# Design review: a nanobody against a Nocardia DUF4258 domain-containing protein

Target sequence, possibly one domain of the protein: MGRGGDGPPGTKVGPAATDADREALIHELQQAGVKFDPDKLVRIGRNADGKIIFLEQGNPRAGLQHVLSHANDFANKGIPENEIADVVMKAVTQGERVGVSGRDRPIYQIMHNGTLIRVAVTVGSNGFIVGANPVS

Starting nanobody (VHH): EVQLVESGGGLVQPGGSLRLSCAASDYTFIKSWIGWYRQAPGKGREFVAAISYKGITDYADSVKGRFTISRDNSKNTVYLQMNSLRAEDTAVYYCAAQSVLDLKVKYWGQGTQVTVSS

In silico complex, binder last:
């Protein structure tokens, strides 16, 4: 029988919960030399391995703008546009890895406000969320 | 066929506590997300809390910090501990099971009434 779903306190950080947590994560990214624009930062959090994952406003090819090109797909799964950033961040920080989409895009499964959804998410080596879309 | 039976509802004063139970009749239950939903008179059904078979939990913002969902797989039972109850928590509470295969709610309980009244 495998381990339960929750890890011990202090080893797992979900989406940023407070302004202090957000500022600490931003500071850590800056200390690591990761290029990002704090004024364009939409969400930041830490995955189960302790790696900082972040979502910027981005552009049509990467980041939130790119993710929102799938807004109709998210809506068809019951996720309104204003919740998409939270769903994507929750998927990569708290989600269960359940498969791969295409060549190498991880698929995460999460429960969000009563909706069970699978999301394929691409994260760059520096923690930047490149793209995401719901999958079957 | 899975049957879900809720119990533990009742009348309680504001600030009080209740513990709801949801018992399932089928071993496939231990592989499902089980959730609690509620419906107040004249309102739509709203999500309250859910727990996976591995113990991963999710809560609506309105109940976070006051309600705790837990699971005893040996008894095929999910519990909802409701503390610091408020009048707006008054509703019929439904247990529901979601299939991880097609990601849809497949089974609903009959509901248990929770009334928070001074």
């Amino acid at each position: 029988m495998g381990r339960g779903g929750d890890g011990p306190p202090g080893t797992k950080v979900g989406p940023a919960a407070t302004d202090a947590d957000r500022e600490a994560l931003i500071h850590e990214l800056q200390q690591a030399g990761v290029k990002f624009d704090p004024d364009k930062l939409v969400r930041i959090g830490r995955n189960a391995d302790g790696k900082i994952i972040f979502l910027e406003q981005g552009n049509p090819r990467a980041g939130l703008q790119h993710v929102l090109s799938h807004a109709n797909d998210f809506a068809n799964k019951g996720i309104p546009e204003n919740e998409i950033a939270d769903v994507v961040m929750k998927a990569v920080t708290q989600g269960e890895r359940v498969g791969v989409s295409g060549r190498d895009r991880p698929i995460y499964q999460i429960m969000h406000n009563g909706t069970l959804i699978r999301v394929a998410v691409t994260v760059g080596s520096n923690g930047f969320i490149v793209g995401a879309n719901p999958v079957s | 066929e899975v049957q879900l039976v809720e119990s533990g509802g009742g009348l309680v004063q504001p600030g009080g506590s209740l513990r709801l139970s949801c018992a399932a009749s089928d071993y496939t239950f231990i592989k499902s997300w089980i959730g609690w939903y509620r419906q107040a008179p004249g309102k739509g059904r709203e999500f309250v809390a859910a727990i996976s078979y591995k113990g991963i939990t999710d809560y609506a913002d309105s109940v976070k910090g006051r309600f705790t969902i837990s699971r005893d797989n040996s008894k095929n039972t999910v519990y909802l501990q409701m503390n610091s109850l408020r009048a707006e928590d008054t509703a019929v509470y439904y247990c529901a099971a979601q299939s991880v295969l097609d990601l849809k709610v497949k089974y609903w309980g009959q509901g248990t009434q929770v009334t928070v009244s001074s």

The site on the target comprises helix residues K90 and Q94, strand residues E96, Q109, M111, H112, T115, L116 and R118, and loop residues G95, N113, G114 and S136. Numbering is sequential along each chain and follows no antibody scheme. Every structure and outcome here comes from computation rather than experiment. Each round mutates the running best, initially the starting design.

## CDR2 and CDR3

Round 1 pairs D58Y in CDR2 with S99M in CDR3 and is predicted to bind worse than the start, which stays the running best. Both mutations replace small polar side chains with larger, more hydrophobic ones. Neither design is placed reliably on the target, so contacts cannot explain the difference.

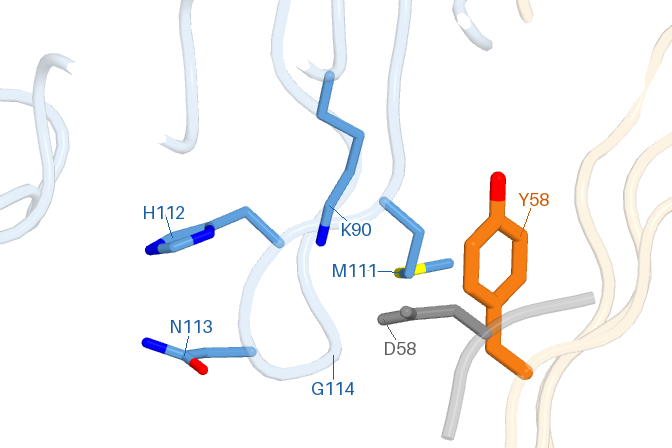
Binder mutation D58Y near target K90, M111 and N113, with the old side chain gray, the new one orange and target residues blue. Dashes in these pictures mark polar contacts in a single prediction; the description keeps to bonds found in a majority of the models.

Round 2 makes Q98L and V105K in CDR3 and comes out ahead in the prediction, so both carry forward. The nanobody now takes a defined position, with its L98 against target L116, while its K105 finds no lasting partner. Pairing two leucines plausibly buries hydrophobic surface better than glutamine could, though this round does not separate the mutations.

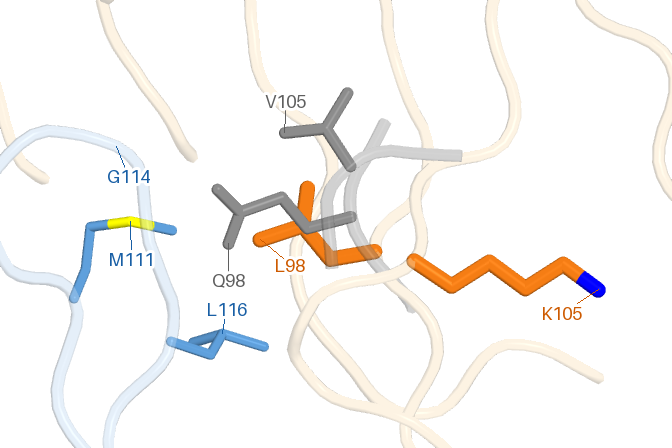
Binder mutations Q98L and V105K with target M111, G114 and L116.

## The loops around target M111 and L116

Round 3 combines W33F in CDR1, K54R and D58Q in CDR2, and K106R in CDR3, and is far less likely to bind, by the model. Beforehand, binder W33 rests on target M111 and L116, and binder D58 lies against M111 and forms a salt bridge with target K90. The two lysines make little or no contact. The variant has no reliable placement. Losing the charge at 58 may contribute, but any of the four mutations could be involved.

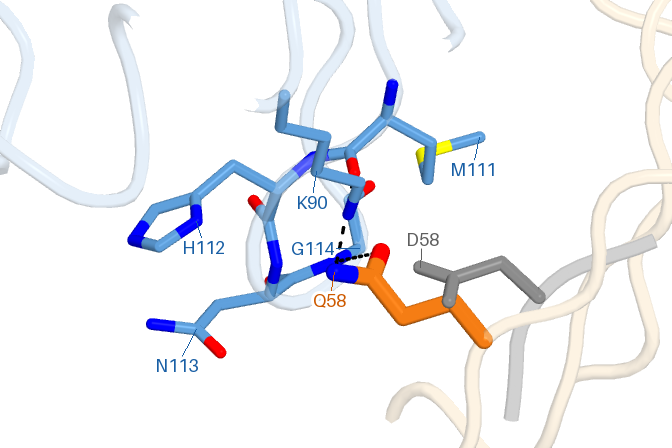
Binder mutation D58Q with target K90 and M111 through G114.

Round 4, S32K in CDR1 with L103V in CDR3, is predicted to diminish binding sharply. Binder S32 only grazes target L116, whereas binder L103 sits against L116 and R118. After the change, the model cannot settle on a complex. Valine may be too short to reach that surface, or lysine may fit poorly beside it.

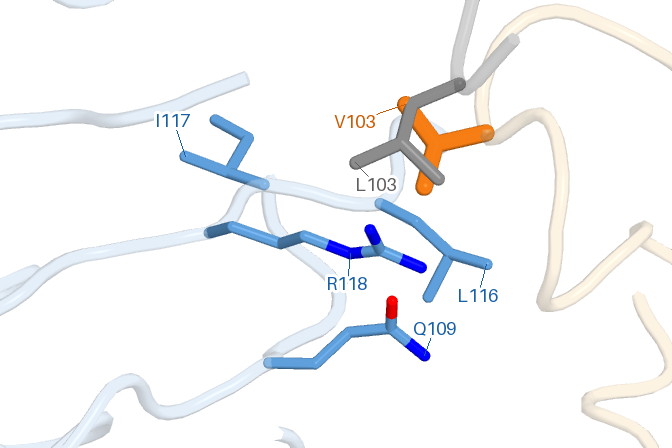
Binder mutation L103V with target Q109, L116, I117 and R118.

In round 5, L98A alone scores far below the running best in the model. Alanine lacks the branched chain that meets target L116, and the nanobody no longer has a dependable position. This single mutation suggests that the leucine's hydrophobic bulk anchors CDR3.

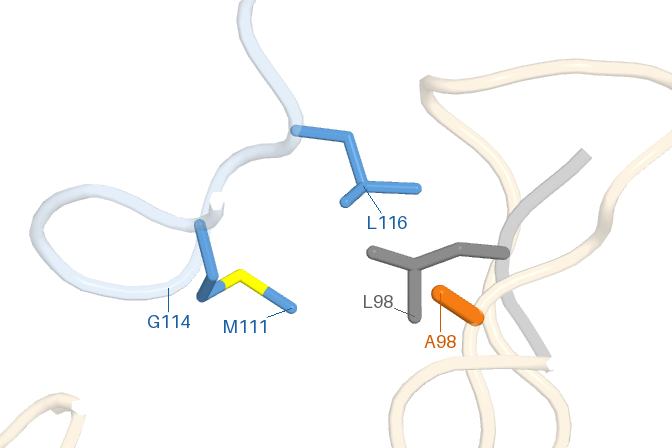
Binder mutation L98A with target M111, G114 and L116.

## CDR3 and the strand carrying target R118

Round 6 introduces V100T, which is predicted to boost binding and joins the running best. Both valine and threonine make a backbone hydrogen bond to target R118, so the contacts do not explain the gain. Threonine keeps valine's branched shape, and its hydroxyl may better suit a position open to water.

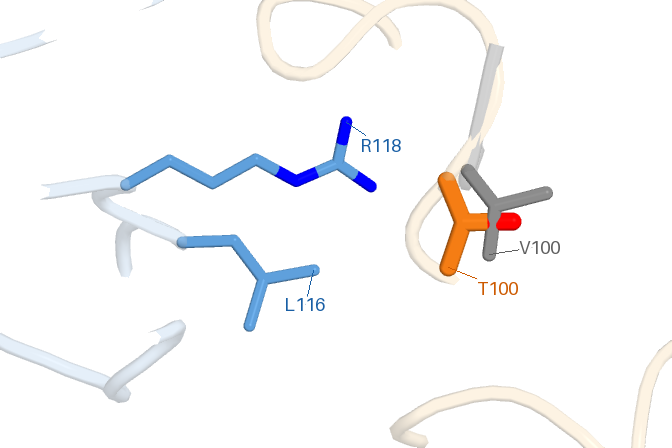
Binder mutation V100T with target L116 and R118.

Round 7 brings A50V in CDR2 together with L98Q, S99E and L103K, and falls far behind in the prediction. In the running best, binder A50 meets target M111, L98 meets M111 and L116, S99 skims L116, and L103 covers L116 and R118. No convincing complex emerges for the variant. Replacing both leucines with polar side chains probably removes useful packing, although the other mutations may add to the loss.

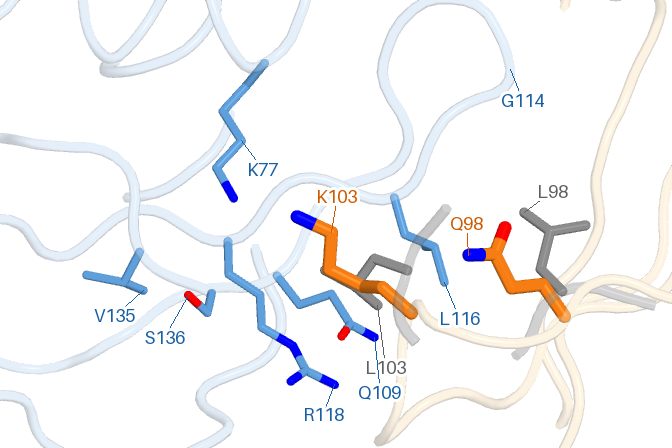
Binder mutations L103K and L98Q, overlaid on the earlier design's pose, with target residues including Q109, L116 and R118.

## Binder position 33 and the CDR3 face

With W33P and S52N, round 8 is more likely to bind, by the model, and becomes the running best. Proline keeps tryptophan's contacts with target M111 and L116, so a large aromatic ring appears unnecessary. Binder N52 reaches M111, where serine had no stable contact. Elsewhere, binder I56 now meets target Q94, D58 hydrogen-bonds to the backbone of target N113, and L98 reaches target T115. A compact proline may let the loops sit closer, but the credit belongs to the pair.

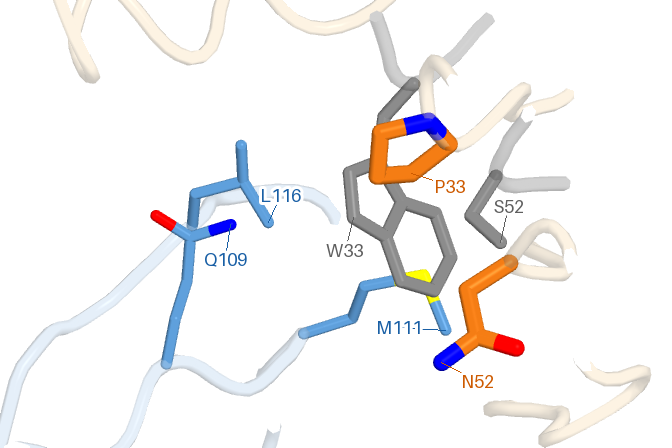
Binder mutations W33P and S52N with target Q109, M111 and L116.

Round 9 tries P33F, L98F, S99W and K106L and is predicted to bind much worse. Before the change, binder P33 and L98 together cover target M111, T115 and L116, while S99 and K106 make only glancing contact. Afterwards, the nanobody cannot be placed with confidence. Three new aromatic rings may not fit the surface that the smaller side chains occupy.

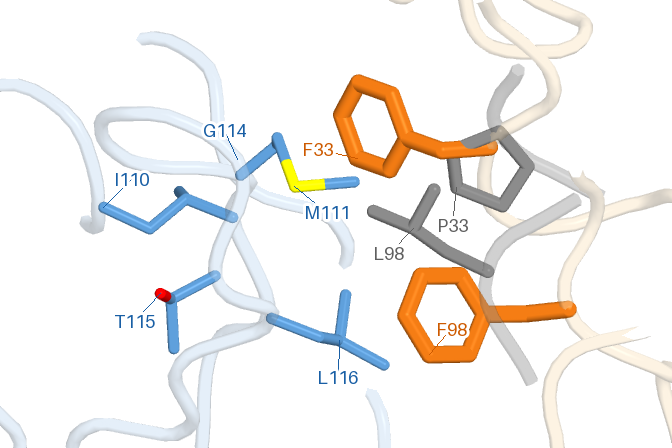
Binder mutations P33F and L98F with target M111, T115 and L116.

Round 10, L98I with L103I, comes out far behind in the prediction. Binder I103 still meets target L116 and R118, while position 98 keeps L116 but trades T115 for M111. Binder D58 gains a hydrogen bond to the backbone of target G114, yet A50 and N52 lose target M111, and I56 loses target Q94. Isoleucine branches closer to the backbone than leucine, which may shift the nanobody at CDR2's expense.

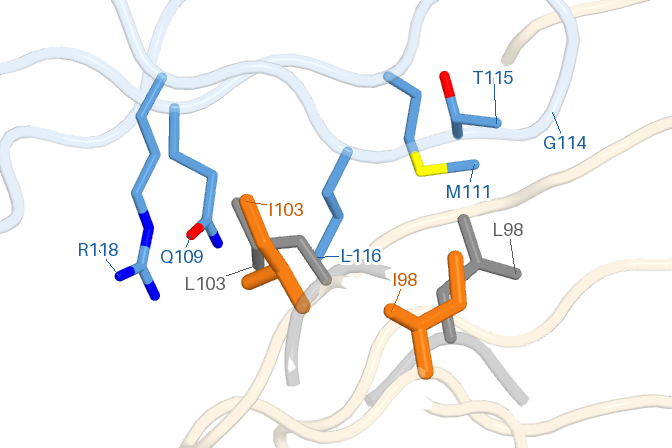
Binder mutations L103I and L98I with target M111, T115, L116 and R118.

Round 11 tests S99L alone, and predicted binding is greatly diminished. Leucine, like serine, merely brushes target L116, while binder P33 loses its contact with that residue. The larger side chain may disturb how the loops sit in this design without adding packing of its own.

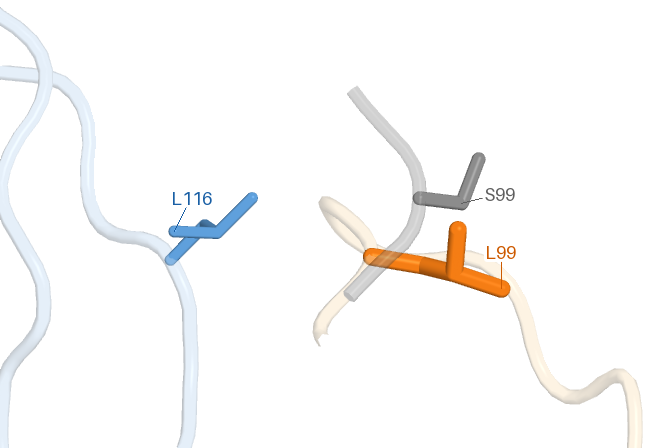
Binder mutation S99L with target L116.

## The CDR2 and CDR3 flanks

Round 12 combines S32N, I51T, K54R and I56D and is predicted to bind better, so all four carry forward. Where binder K54 had no consistent partner, R54 hydrogen-bonds to the backbone of target Q94 and lies against E96. Arginine's broad, positive tip plausibly suits a backbone carbonyl beside an acidic residue.

The other contacts change less favorably or not at all. Binder position 32 stays disengaged, and 51 still only grazes target M111. Position 56 goes from packing against target Q94 to brushing Q94 and M111, and binder A50 loses M111. The contacts point toward R54 without isolating it.

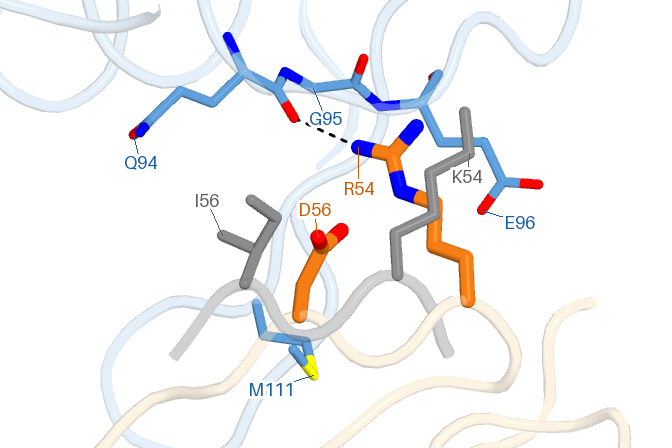
Binder mutations K54R and I56D with target Q94, G95, E96 and M111.

Round 13 pairs S99L with L101T and scores about level with the running best in the model, so neither is kept. Binder position 99 skims target L116 before and after, and 101 has no lasting contact in either form. The earlier penalty for S99L therefore seems to depend on context: L101T or the round 12 mutations may offset it.

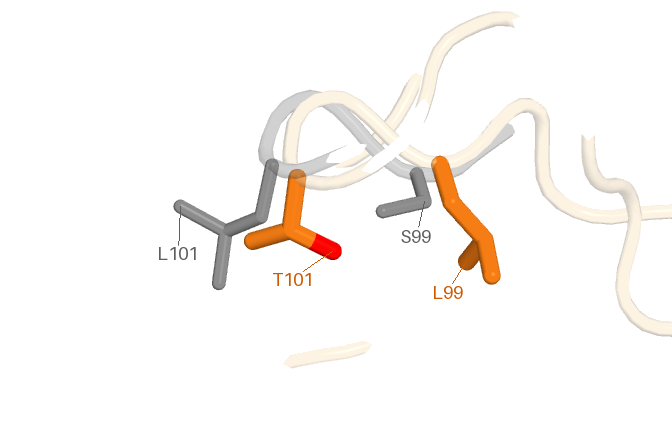
Binder mutations S99L and L101T, with no target residue close enough to draw.

Round 14, L98Y with K106D, leaves the nanobody much less likely to bind, by the model. Binder L98 starts against target T115 and L116, with K106 lightly touching G114 and T115, and the variant has no trustworthy placement. A poor fit for the larger, more polar tyrosine would agree with the other replacements at 98, but the charge reversal at 106 may also matter.

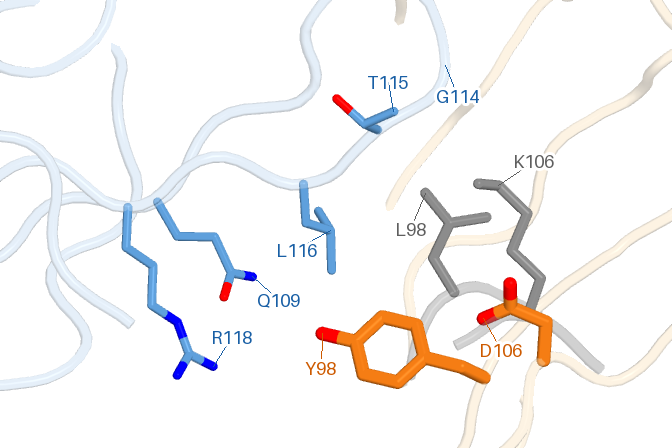
Binder mutations L98Y and K106D, overlaid on the earlier design's pose, with target G114, T115 and L116.

Round 15 makes the reversions T51I and R54K and comes out behind in the prediction. Binder position 51 grazes target M111 either way. At 54, lysine loses the hydrogen bond to target Q94 and the contact with E96, keeping only a light touch on Q94. This supports a role for arginine, though an effect of T51 cannot be excluded.

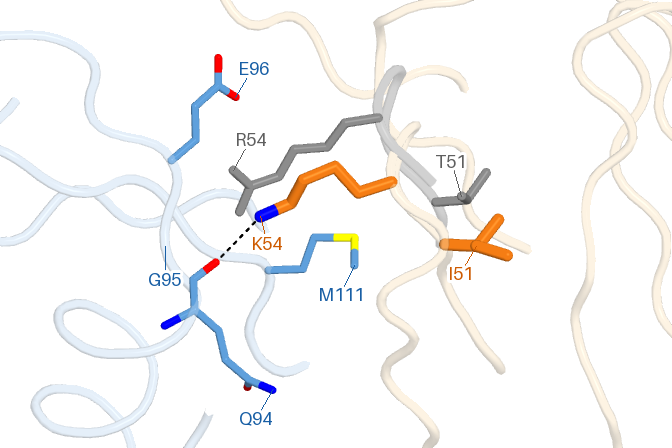
Binder mutations R54K and T51I with target Q94, G95, E96 and M111.

## The whole interface

The best design overall is that of round 12: EVQLVESGGGLVQPGGSLRLSCAASDYTFIKNPIGWYRQAPGKGREFVAATNYRGDTDYADSVKGRFTISRDNSKNTVYLQMNSLRAEDTAVYYCAALSTLDLKKKYWGQGTQVTVSS

It carries S32N, W33P, I51T, S52N, K54R, I56D, Q98L, V100T and V105K. It is predicted to bind far better than the start, with moderate confidence in the modelled interface.

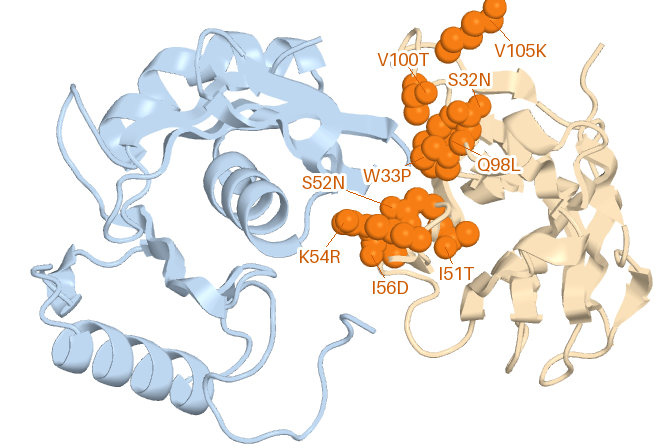
The final complex, with the target pale blue, the binder pale orange and side chains that differ from the start as orange spheres.

The predictions favor medium-sized or compact hydrophobic side chains over target M111, T115, L116 and R118: leucine at binder positions 98 and 103, and proline at 33 accompanied by N52. Leucine 98 has the most direct support, since shortening it alone causes a large predicted loss.

Around that core, the predictions favor hydrogen bonds involving backbone atoms. Binder R54 bonds to target Q94, D58 to target N113, and T100 to target R118. Two framework aromatics, neither of them varied, complete the interface: Y37 hydrogen-bonds to the backbone of target G114, and F47 rests on N113 and G114.

The predictions argue against shortening, rebranching or adding polarity to the two leucines, placing aromatics at 98, and replacing D58, although most of that evidence comes from combined mutations. Larger side chains at 99 appear in no design with a predicted gain, so serine remains the favored choice there.